# Nanobody design against a Rothia NIPSNAP domain-containing protein

The target is a NIPSNAP domain-containing protein from Rothia, possibly a single domain of it: MSSDASDRESEQNSQFGAEKETAPVVEMVRFRVIAGQEAAAREWVAYLRDHPTQFRETMIPERMQVETILSDEQEDRLHLTWFSVQLPGGAPVQDSEHELDRIHLDYWHRCIDPDWGPQRLTPEIFMTSEPVQRAFEQ

The binder starts as this nanobody, numbered sequentially along its chain: QVKLEESGGGLVQAGGSLRLSCAASGRTSGLRLSGWFRQTPGKERELVAAITRSGSIIHYADSVKGRFTISRDNAKSTVYLQMNSLKPEDTAVYYCAASRRSFVFEYWGPGTQVTVSS

Predicted complex (target, then binder):
């Protein structure tokens, strides 16, 4: 059975027509901050919040439609969750122009625990209002 | 959706060389950062080297500068770690890792053992 509980694995032209990669890709991944580096992690998030034009410029070529960073504390440990919605058909990443890449590498190195997780969640449903759906279909 | 697999590990005498390879498969076009980590039992994983997709930004741990070189071949979706002048202290499991635009490493290979005998 082609898991068929999820029609995303393969396509058979005769039964369902040609499958196309038109559905948004929804991802949610949770990371843990190194104990004692919470200020660096919050500084990173604040940088992104304070530089929205720079952040948005990196989203356009990848067709990233929604990106948000969430946080929570569990047992006195700070965690960050990166949630994203991306349309298919994005251009390959060009690295040469993004100062943000250097900034991200520095912050990641300082504050994200490489020995924990990551915890990746499986999206079970993704639903938009009709106006938002139409915007994604453009 | 992205799978990473290392190869090239093994036994080598001190002063010798090894080349590790990390092949990526699946939706690799969104990967922006690739890296190598290593871990000895009882210790935390240590970043050894990282390289951006374009190759324009490269980072090395101080303990490997001048001896290790990270490189990539985007056409093959493969990242390499050339390890020269190996020391017993380089003995570890080496892991390939990759990140999308957040630069938080979210994909990891199963690891390959490197053992450097004196």
């Amino acid at each position: 059975m082609s898991s068929d509980a999820s029609d995303r694995e393969s396509e058979q032209n005769s039964q369902f027509g040609a499958e196309k990669e038109t559905a948004p890709v929804v991802e949610m991944v949770r990371f843990r901050v190194i104990a004692g580096q919470e200020a660096a992690a919050r500084e990173w998030v604040a940088y992104l919040r304070d530089h929205p034009t720079q952040f948005r410029e990196t989203m356009i070529p990848e067709r990233m439609q929604v990106e948000t960073i969430l946080s929570d504390e569990q047992e006195d440990r700070l965690h960050l969750t990166w949630f994203s919605v991306q349309l298919p058909g994005g251009a390959p990443v060009q690295d040469s122009e993004h100062e943000l890449d250097r900034i991200h590498l520095d912050y990641w190195h300082r504050c994200i625990d490489p020995d924990w997780g990551p915890q990746r969640l499986t999206p079970e449903i993704f639903m938009t209002s009709e106006p938002v759906q139409r915007a994604f279909e453009q | 959706q992205v799978k990473l697999e290392e190869s090239g590990g093994g036994l080598v005498q001190a002063g010798g060389s090894l080349r590790l390879s990390c092949a990526a498969s699946g939706r690799t076009s969104g990967l922006r950062l690739s890296g190598w980590f290593r871990q000895t039992p009882g210790k935390e994983r240590e970043l050894v080297a990282a390289i951006t997709r374009s190759g324009s930004i490269i980072h090395y741990a101080d303990s490997v500068k001048g001896r290790f070189t990270i490189s990539r071949d985007n056409a093959k979706s493969t990242v390499y770690l050339q390890m020269n002048s190996l020391k017993p202290e380089d003995t570890a499991v080496y892991y390939c890792a990759a990140s999308r635009r957040s630069f938080v490493f979210e994909y990891w290979g199963p690891g390959t053992q490197v053992t450097v005998s004196s």

Every structure and every effect on binding described here is a computational prediction, not a measurement.

1. What does glycine in place of Ser29 do in the binder's CDR1? Predicted binding is about the same, so the starting nanobody remains the template, the design on which each mutation is made. The serine only grazes the target's Pro92 and Val93. Glycine forms a backbone-to-backbone hydrogen bond with Val93, but this brings no evident benefit.

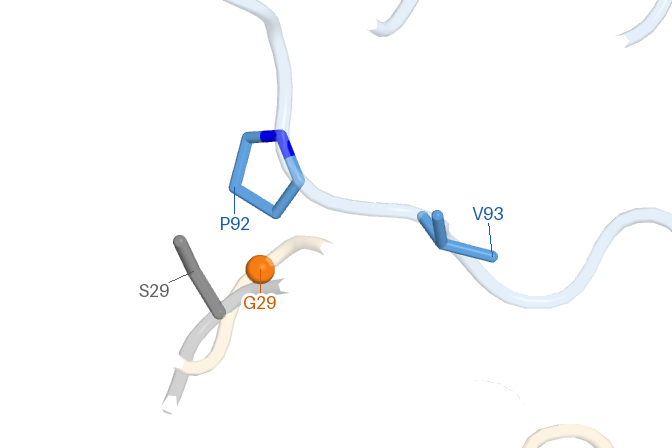
Glycine in place of Ser29 beside the target's Pro92 and Val93, with the old side chain gray, the new one orange and target residues blue. The close-ups each come from a single predicted structure, whose polar contacts are dashed; the discussion ignores those that don't recur across predictions.

2. What happens with lysine in place of Gly30 in CDR1, together with tyrosines in place of Phe103 and Phe105 in CDR3? The result is a large predicted loss, and the template stays. In the template, Gly30 brushes the target's Val93, Phe103 lies against its Asp101, His104 and Leu105, and Phe105 rests on its Trp108. The mutant has no reliable modelled placement. Added hydroxyls may suit these snug contacts poorly, but no single mutation can be blamed.

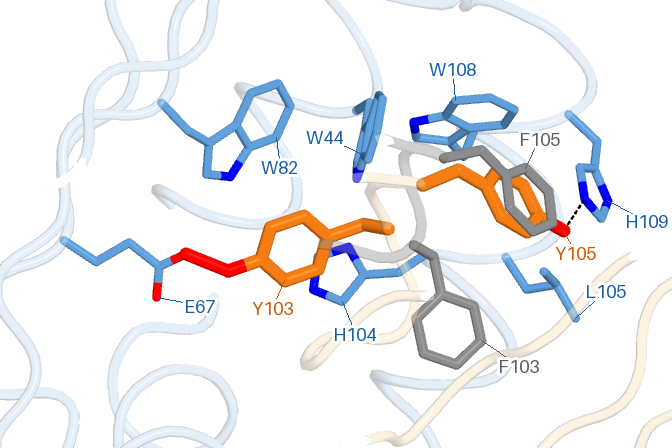
Tyrosines in place of Phe103 and Phe105, near the target's Trp82, His104, Leu105 and Trp108.

3. How does the binder fare with isoleucine in place of Gly30 alone? Predicted binding holds level, and the mutation is not kept. Isoleucine only skims the target's Gln86 and Val93. Elsewhere, the binder's Gln39 gains a hydrogen bond to the target's Asp115, while its Arg32 loses a salt bridge to Glu62. There seems to be room for a side chain here, but little for it to grip.

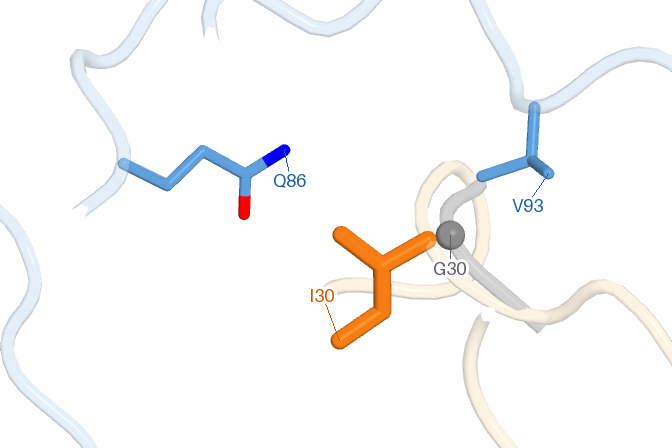
Isoleucine in place of Gly30, with the target's Gln86 and Val93.

4. What comes of aspartate in place of Ser54 in CDR2? There is no appreciable predicted change, and the template stands. The serine touches the target's Asp95 and hydrogen-bonds to it through the backbone. Aspartate loses that bond and puts a negative charge beside Asp95, but gains a hydrogen bond to the target's His98. These effects may cancel.

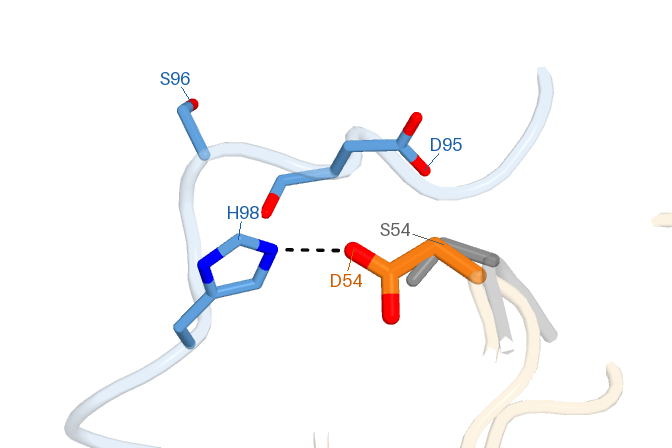
Aspartate in place of Ser54, with the target's Asp95, Ser96 and His98.

5. Does asparagine in place of His59 in CDR2 matter? Predicted binding is essentially unchanged, so histidine stays. Either side chain makes only glancing contact with the target's Leu105 and His109, which suggests that this position is peripheral.

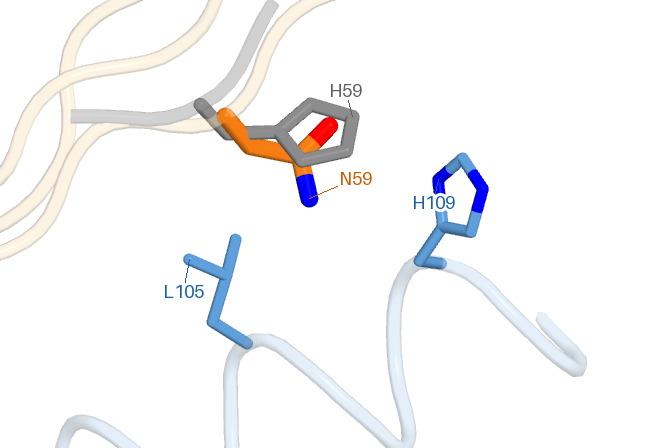
Asparagine in place of His59, with the target's Leu105 and His109.

6. What is the effect of tyrosine in place of Arg101 in CDR3? It is predicted to weaken binding and is set aside. The arginine lies along the target's Thr58, Met59 and Met64, hydrogen-bonds to Thr58 and forms salt bridges with Glu62 and Glu67. With tyrosine, the complex cannot be modelled with confidence. A rigid, uncharged ring may fit poorly in an acidic site that accommodates a flexible chain.

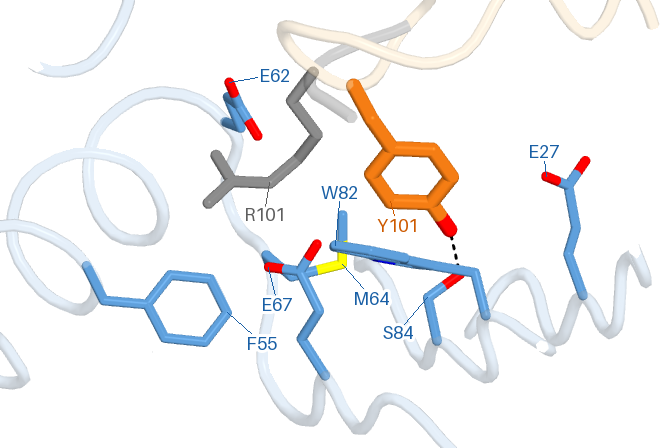
Tyrosine in place of Arg101, near the target's Glu62, Met64 and Glu67.

7. What follows from serine in place of Arg27 in CDR1, with threonine in place of Ser102 and serine in place of Phe103 in CDR3? Together they give a large predicted loss, and none is kept. In the template, Arg27 touches the target's Val25, Ser102 sits against its Trp82 with a backbone hydrogen bond to its His104, and Phe103 covers the helix around His104. The mutant's position on the target is uncertain, and the three effects cannot be separated.

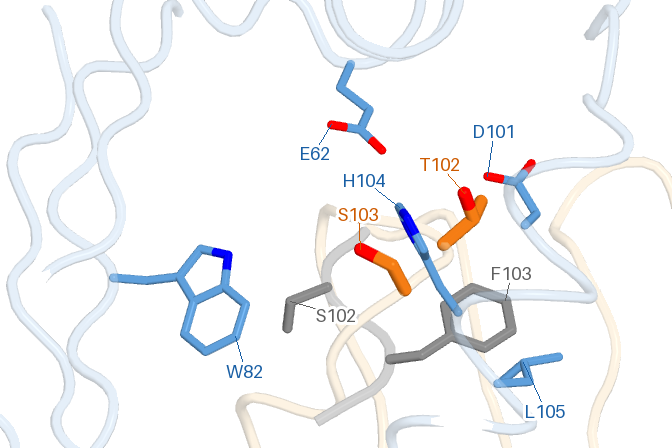
Serine in place of Phe103 and threonine in place of Ser102, near the target's Trp82, His104 and Leu105.

8. How does tyrosine in place of Arg53 in CDR2 affect binding? The prediction hardly moves, and arginine stays. Both residues lean on the target's Val93. Tyrosine adds contact with the target's Gln94 but loses a backbone hydrogen bond to Asp95, so this loop seems to accept either large side chain.

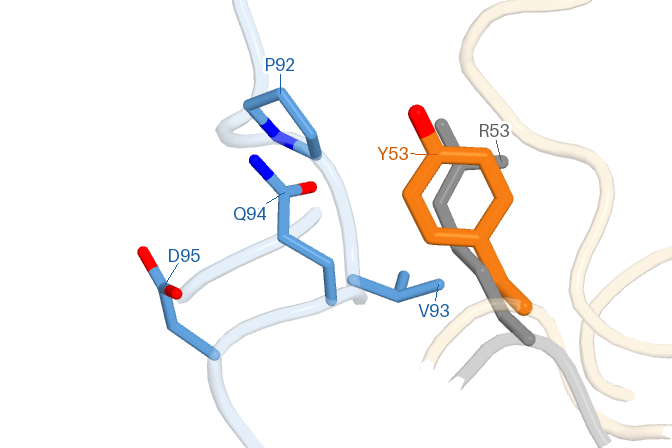
Tyrosine in place of Arg53, beside the target's Val93, Gln94 and Asp95.

9. What about isoleucine in place of Val104 in CDR3? This design is predicted to bind about as well as the template, which is retained. Valine sits in a hydrophobic pocket formed by the target's Phe31, Trp44, Trp108 and Ile112. Isoleucine keeps those contacts and also reaches Trp82. The pocket apparently has room for the extra carbon without rewarding it.

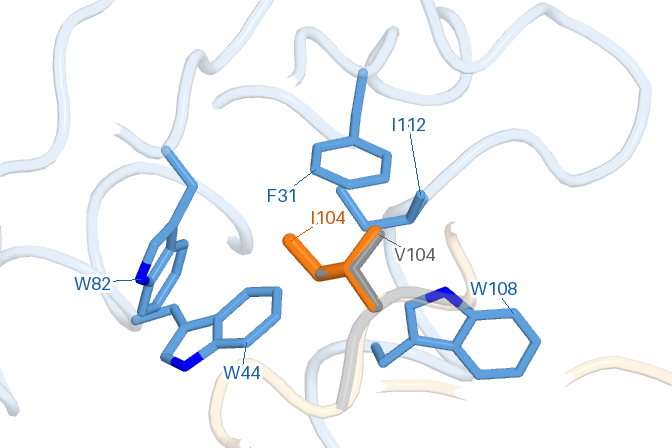
Isoleucine in place of Val104, among the target's Phe31, Trp44, Trp82, Trp108 and Ile112.

10. What does tryptophan in place of Arg101 do? It is predicted to weaken binding greatly and is discarded. Tryptophan cannot form arginine's salt bridges with the target's Glu62 and Glu67, and no dependable model of the complex emerges. Since the larger ring fares worse than tyrosine, rigid bulk is a plausible cause.

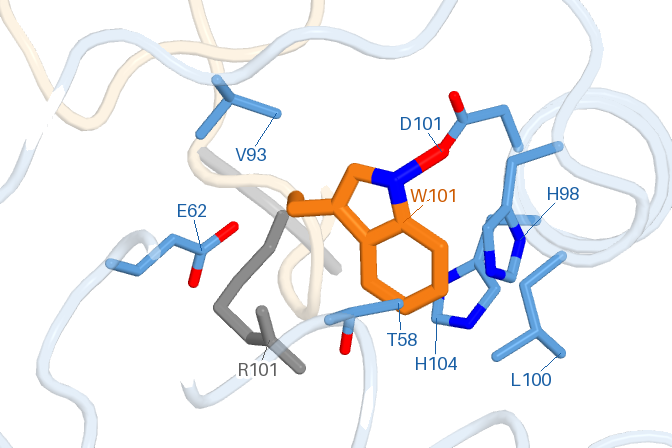
Tryptophan in place of Arg101, near the target's Thr58, Glu62, Asp101 and His104.

11. How does the design respond to isoleucine in place of Phe103 alone? The predicted effect is neutral, and the template is unchanged. Phenylalanine lies on the target's Asp101, His104 and Leu105, whereas isoleucine settles against its Trp44 and Trp82. The binder's framework residue Leu47 picks up contact with Leu105. An aromatic ring therefore seems unnecessary at position 103.

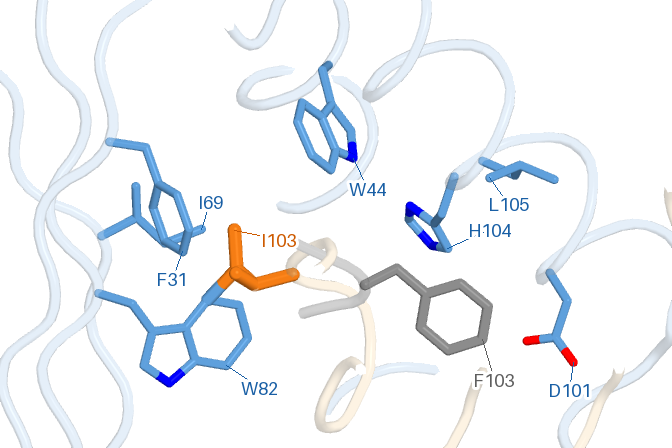
Isoleucine in place of Phe103, with the target's Trp44, Trp82, His104 and Leu105.

12. What happens with arginine in place of Thr52 in CDR2? It brings a predicted gain, and this design becomes the template. Threonine simply touches the target's Asp95. Arginine reaches along the target's Glu97 and forms a salt bridge with Asp101, which probably outweighs the nearby positive charge of its Arg102. The binder also shifts, giving CDR1 new hydrogen bonds to the target's Ala23, Gln86 and Gly89, so the salt bridge may be only part of the explanation.

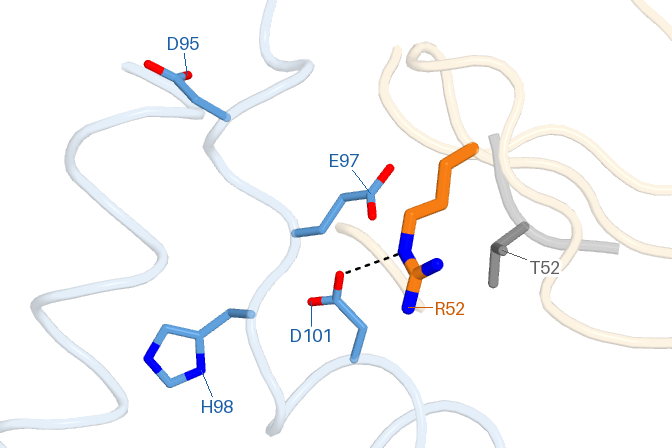
Arginine in place of Thr52, with the target's Asp95, Glu97, His98 and Asp101.

13. What results from alanine in place of Ser56 in CDR2, with tyrosine in place of Phe105 and phenylalanine in place of Tyr107 in CDR3? Binding is predicted to weaken sharply, so the template stays. The mutations remove the hydroxyls of Ser56 and Tyr107, which hydrogen-bond to the target's Glu97 and Glu27 respectively. They also add one to Phe105, which rests on the target's Leu105 and Trp108. The mutant cannot be placed reliably. Tyr105 appears in the second design too, making it suspect, though it is never tested alone.

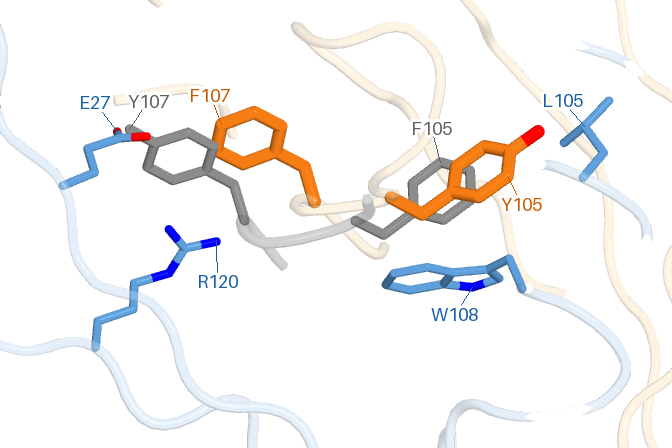
Tyrosine in place of Phe105 and phenylalanine in place of Tyr107, near the target's Glu27, Leu105, Trp108 and Arg120.

14. What does phenylalanine in place of Ser29 do in CDR1? It is predicted to strengthen binding and is carried forward in the new template. Serine at this stage hydrogen-bonds to the backbone of the target's Gly89. The ring gives that up and nestles against the target's Val25, Gln86, Leu87 and Pro88, while the binder's Arg27 gains a hydrogen bond to the backbone of Lys20. Covering this largely nonpolar patch, which neither serine nor glycine can fill, is a likely source of the gain.

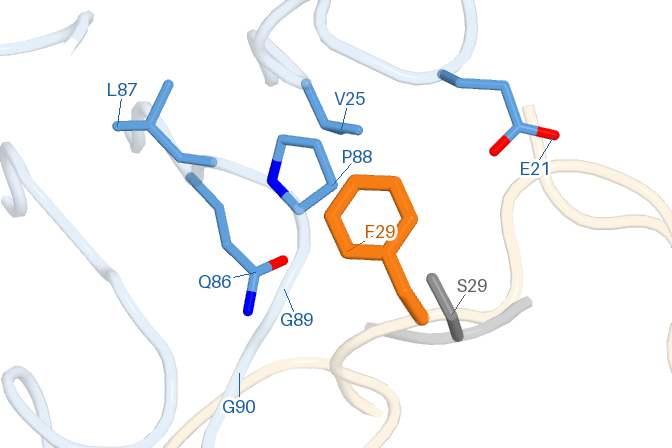
Phenylalanine in place of Ser29, with the target's Val25, Gln86, Leu87, Pro88 and Gly89.

15. How does CDR3 fare with glycine in place of Arg101, threonine in place of Phe103 and serine in place of Glu106? The combination yields a predicted gain, and all three enter the template. Glycine gives up a salt bridge to the target's Glu67 and contacts little, so arginine is dispensable in this setting. Threonine sits against the target's Phe31 and Trp82, away from the helix that phenylalanine covers. Serine retains contact with the target's Val29 and a backbone hydrogen bond to Arg120, while removing a negative charge near Glu27. The binder's Arg52 also gains a salt bridge to the target's Glu97. Less crowding and less repulsion may both help, but no mutation can be credited individually.

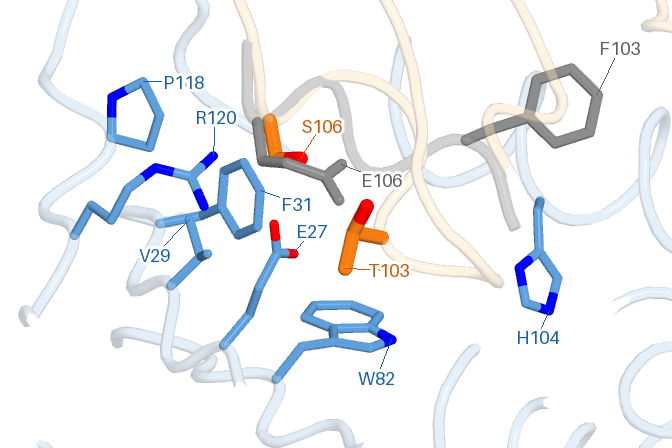
Serine in place of Glu106 and threonine in place of Phe103, with the target's Glu27, Val29, Phe31, Trp82 and Arg120.

16. Does isoleucine in place of Leu33 in CDR1 make a difference? Predicted binding stays much as it is, and leucine is retained. Both isomers rest against the target's Asp101, and contacts elsewhere shift only modestly. The position of the branch seems to matter little here.

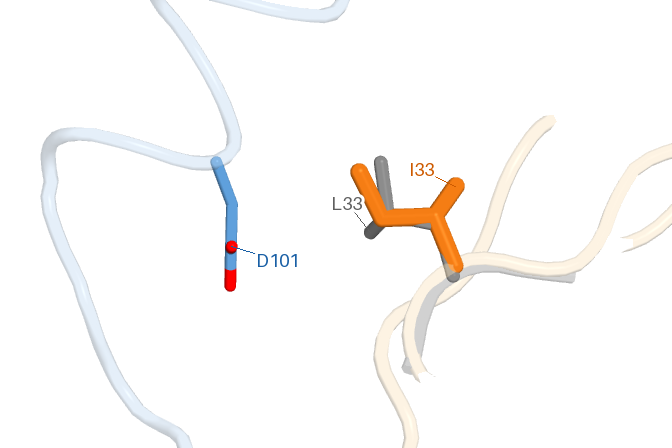
Isoleucine in place of Leu33, beside the target's Asp101.

17. What comes of phenylalanine in place of Ser56 in CDR2? The outcome is a predicted loss, so serine stays. Its hydroxyl hydrogen-bonds to the target's Glu97, whereas the ring lies against His98. The binder's Arg52 also loses its salt bridge to Glu97, and its Ser54 loses a backbone hydrogen bond to the target's Ser96. The small polar residue probably supports a network that the ring disrupts.

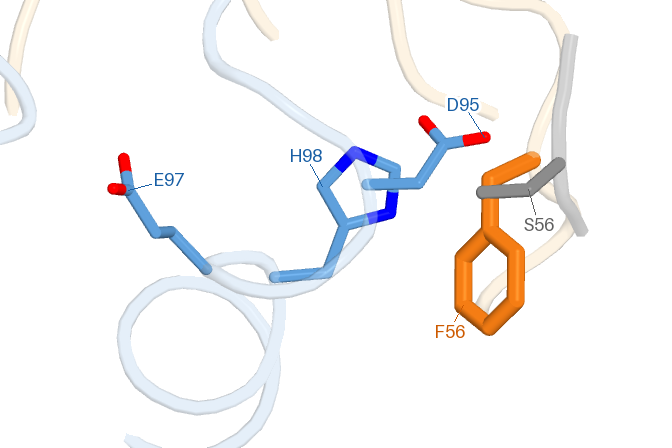
Phenylalanine in place of Ser56, with the target's Asp95, Glu97 and His98.

18. What is the effect of valine in place of Ser102 in CDR3? Binding is predicted to weaken, and the mutation is dropped. Serine's hydroxyl hydrogen-bonds to the target's Glu67 and Trp82. Valine presses against these residues, Phe55 and His104, but cannot make side-chain hydrogen bonds, and the binder's Val104 loses contact with the target's Trp44. The site seems to prefer a small, unbranched polar residue. That would also fit the earlier loss with threonine, although other mutations accompany it there.

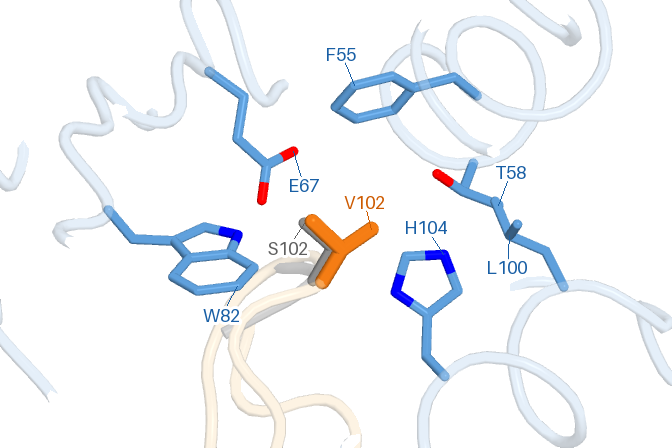
Valine in place of Ser102, with the target's Phe55, Glu67, Trp82 and His104.

The best design overall is the fifteenth, carrying Phe29, Arg52, Gly101, Thr103 and Ser106. It has a confidently modelled interface and a large predicted gain over the starting nanobody.

Its sequence is: QVKLEESGGGLVQAGGSLRLSCAASGRTFGLRLSGWFRQTPGKERELVAAIRRSGSIIHYADSVKGRFTISRDNAKSTVYLQMNSLKPEDTAVYYCAASRGSTVFSYWGPGTQVTVSS

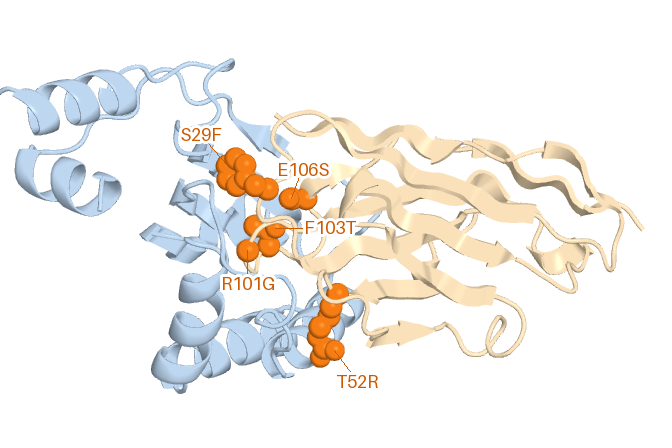
The whole final complex, with the target pale blue, the binder pale orange and side chains that differ from the start as orange spheres.

What does this target want from a binder? The predictions favor a CDR3 that sets compact side chains against the target's aromatic core. Binder position 104 takes valine or isoleucine near the target's Trp44 and Trp108, and Phe105 covers the target's Leu105 and Trp108. Position 102 is best left as serine, bonding to the target's Glu67 and Trp82. Glycine, threonine and serine at binder positions 101, 103 and 106 are favored as a set.

Around that core, the predictions favor positive charges and hydroxyls facing the target's acidic residues. The binder's Arg52 pairs with Glu97 and Asp101, supported by Ser56. In the final model, its Arg32 also pairs with Glu62 and Asp101, Arg45 with Asp115, and Arg100 and Tyr107 with Glu27, though none of these is tested alone. Binder position 29 benefits from phenylalanine against the target's Val25, Leu87 and Pro88.

The predictions argue against large aromatic rings at binder position 101, phenylalanine at 56 and valine at 102, and more tentatively against tyrosine at 105. The single mutations tried at 30, 33, 53, 54 and 59 make little predicted difference.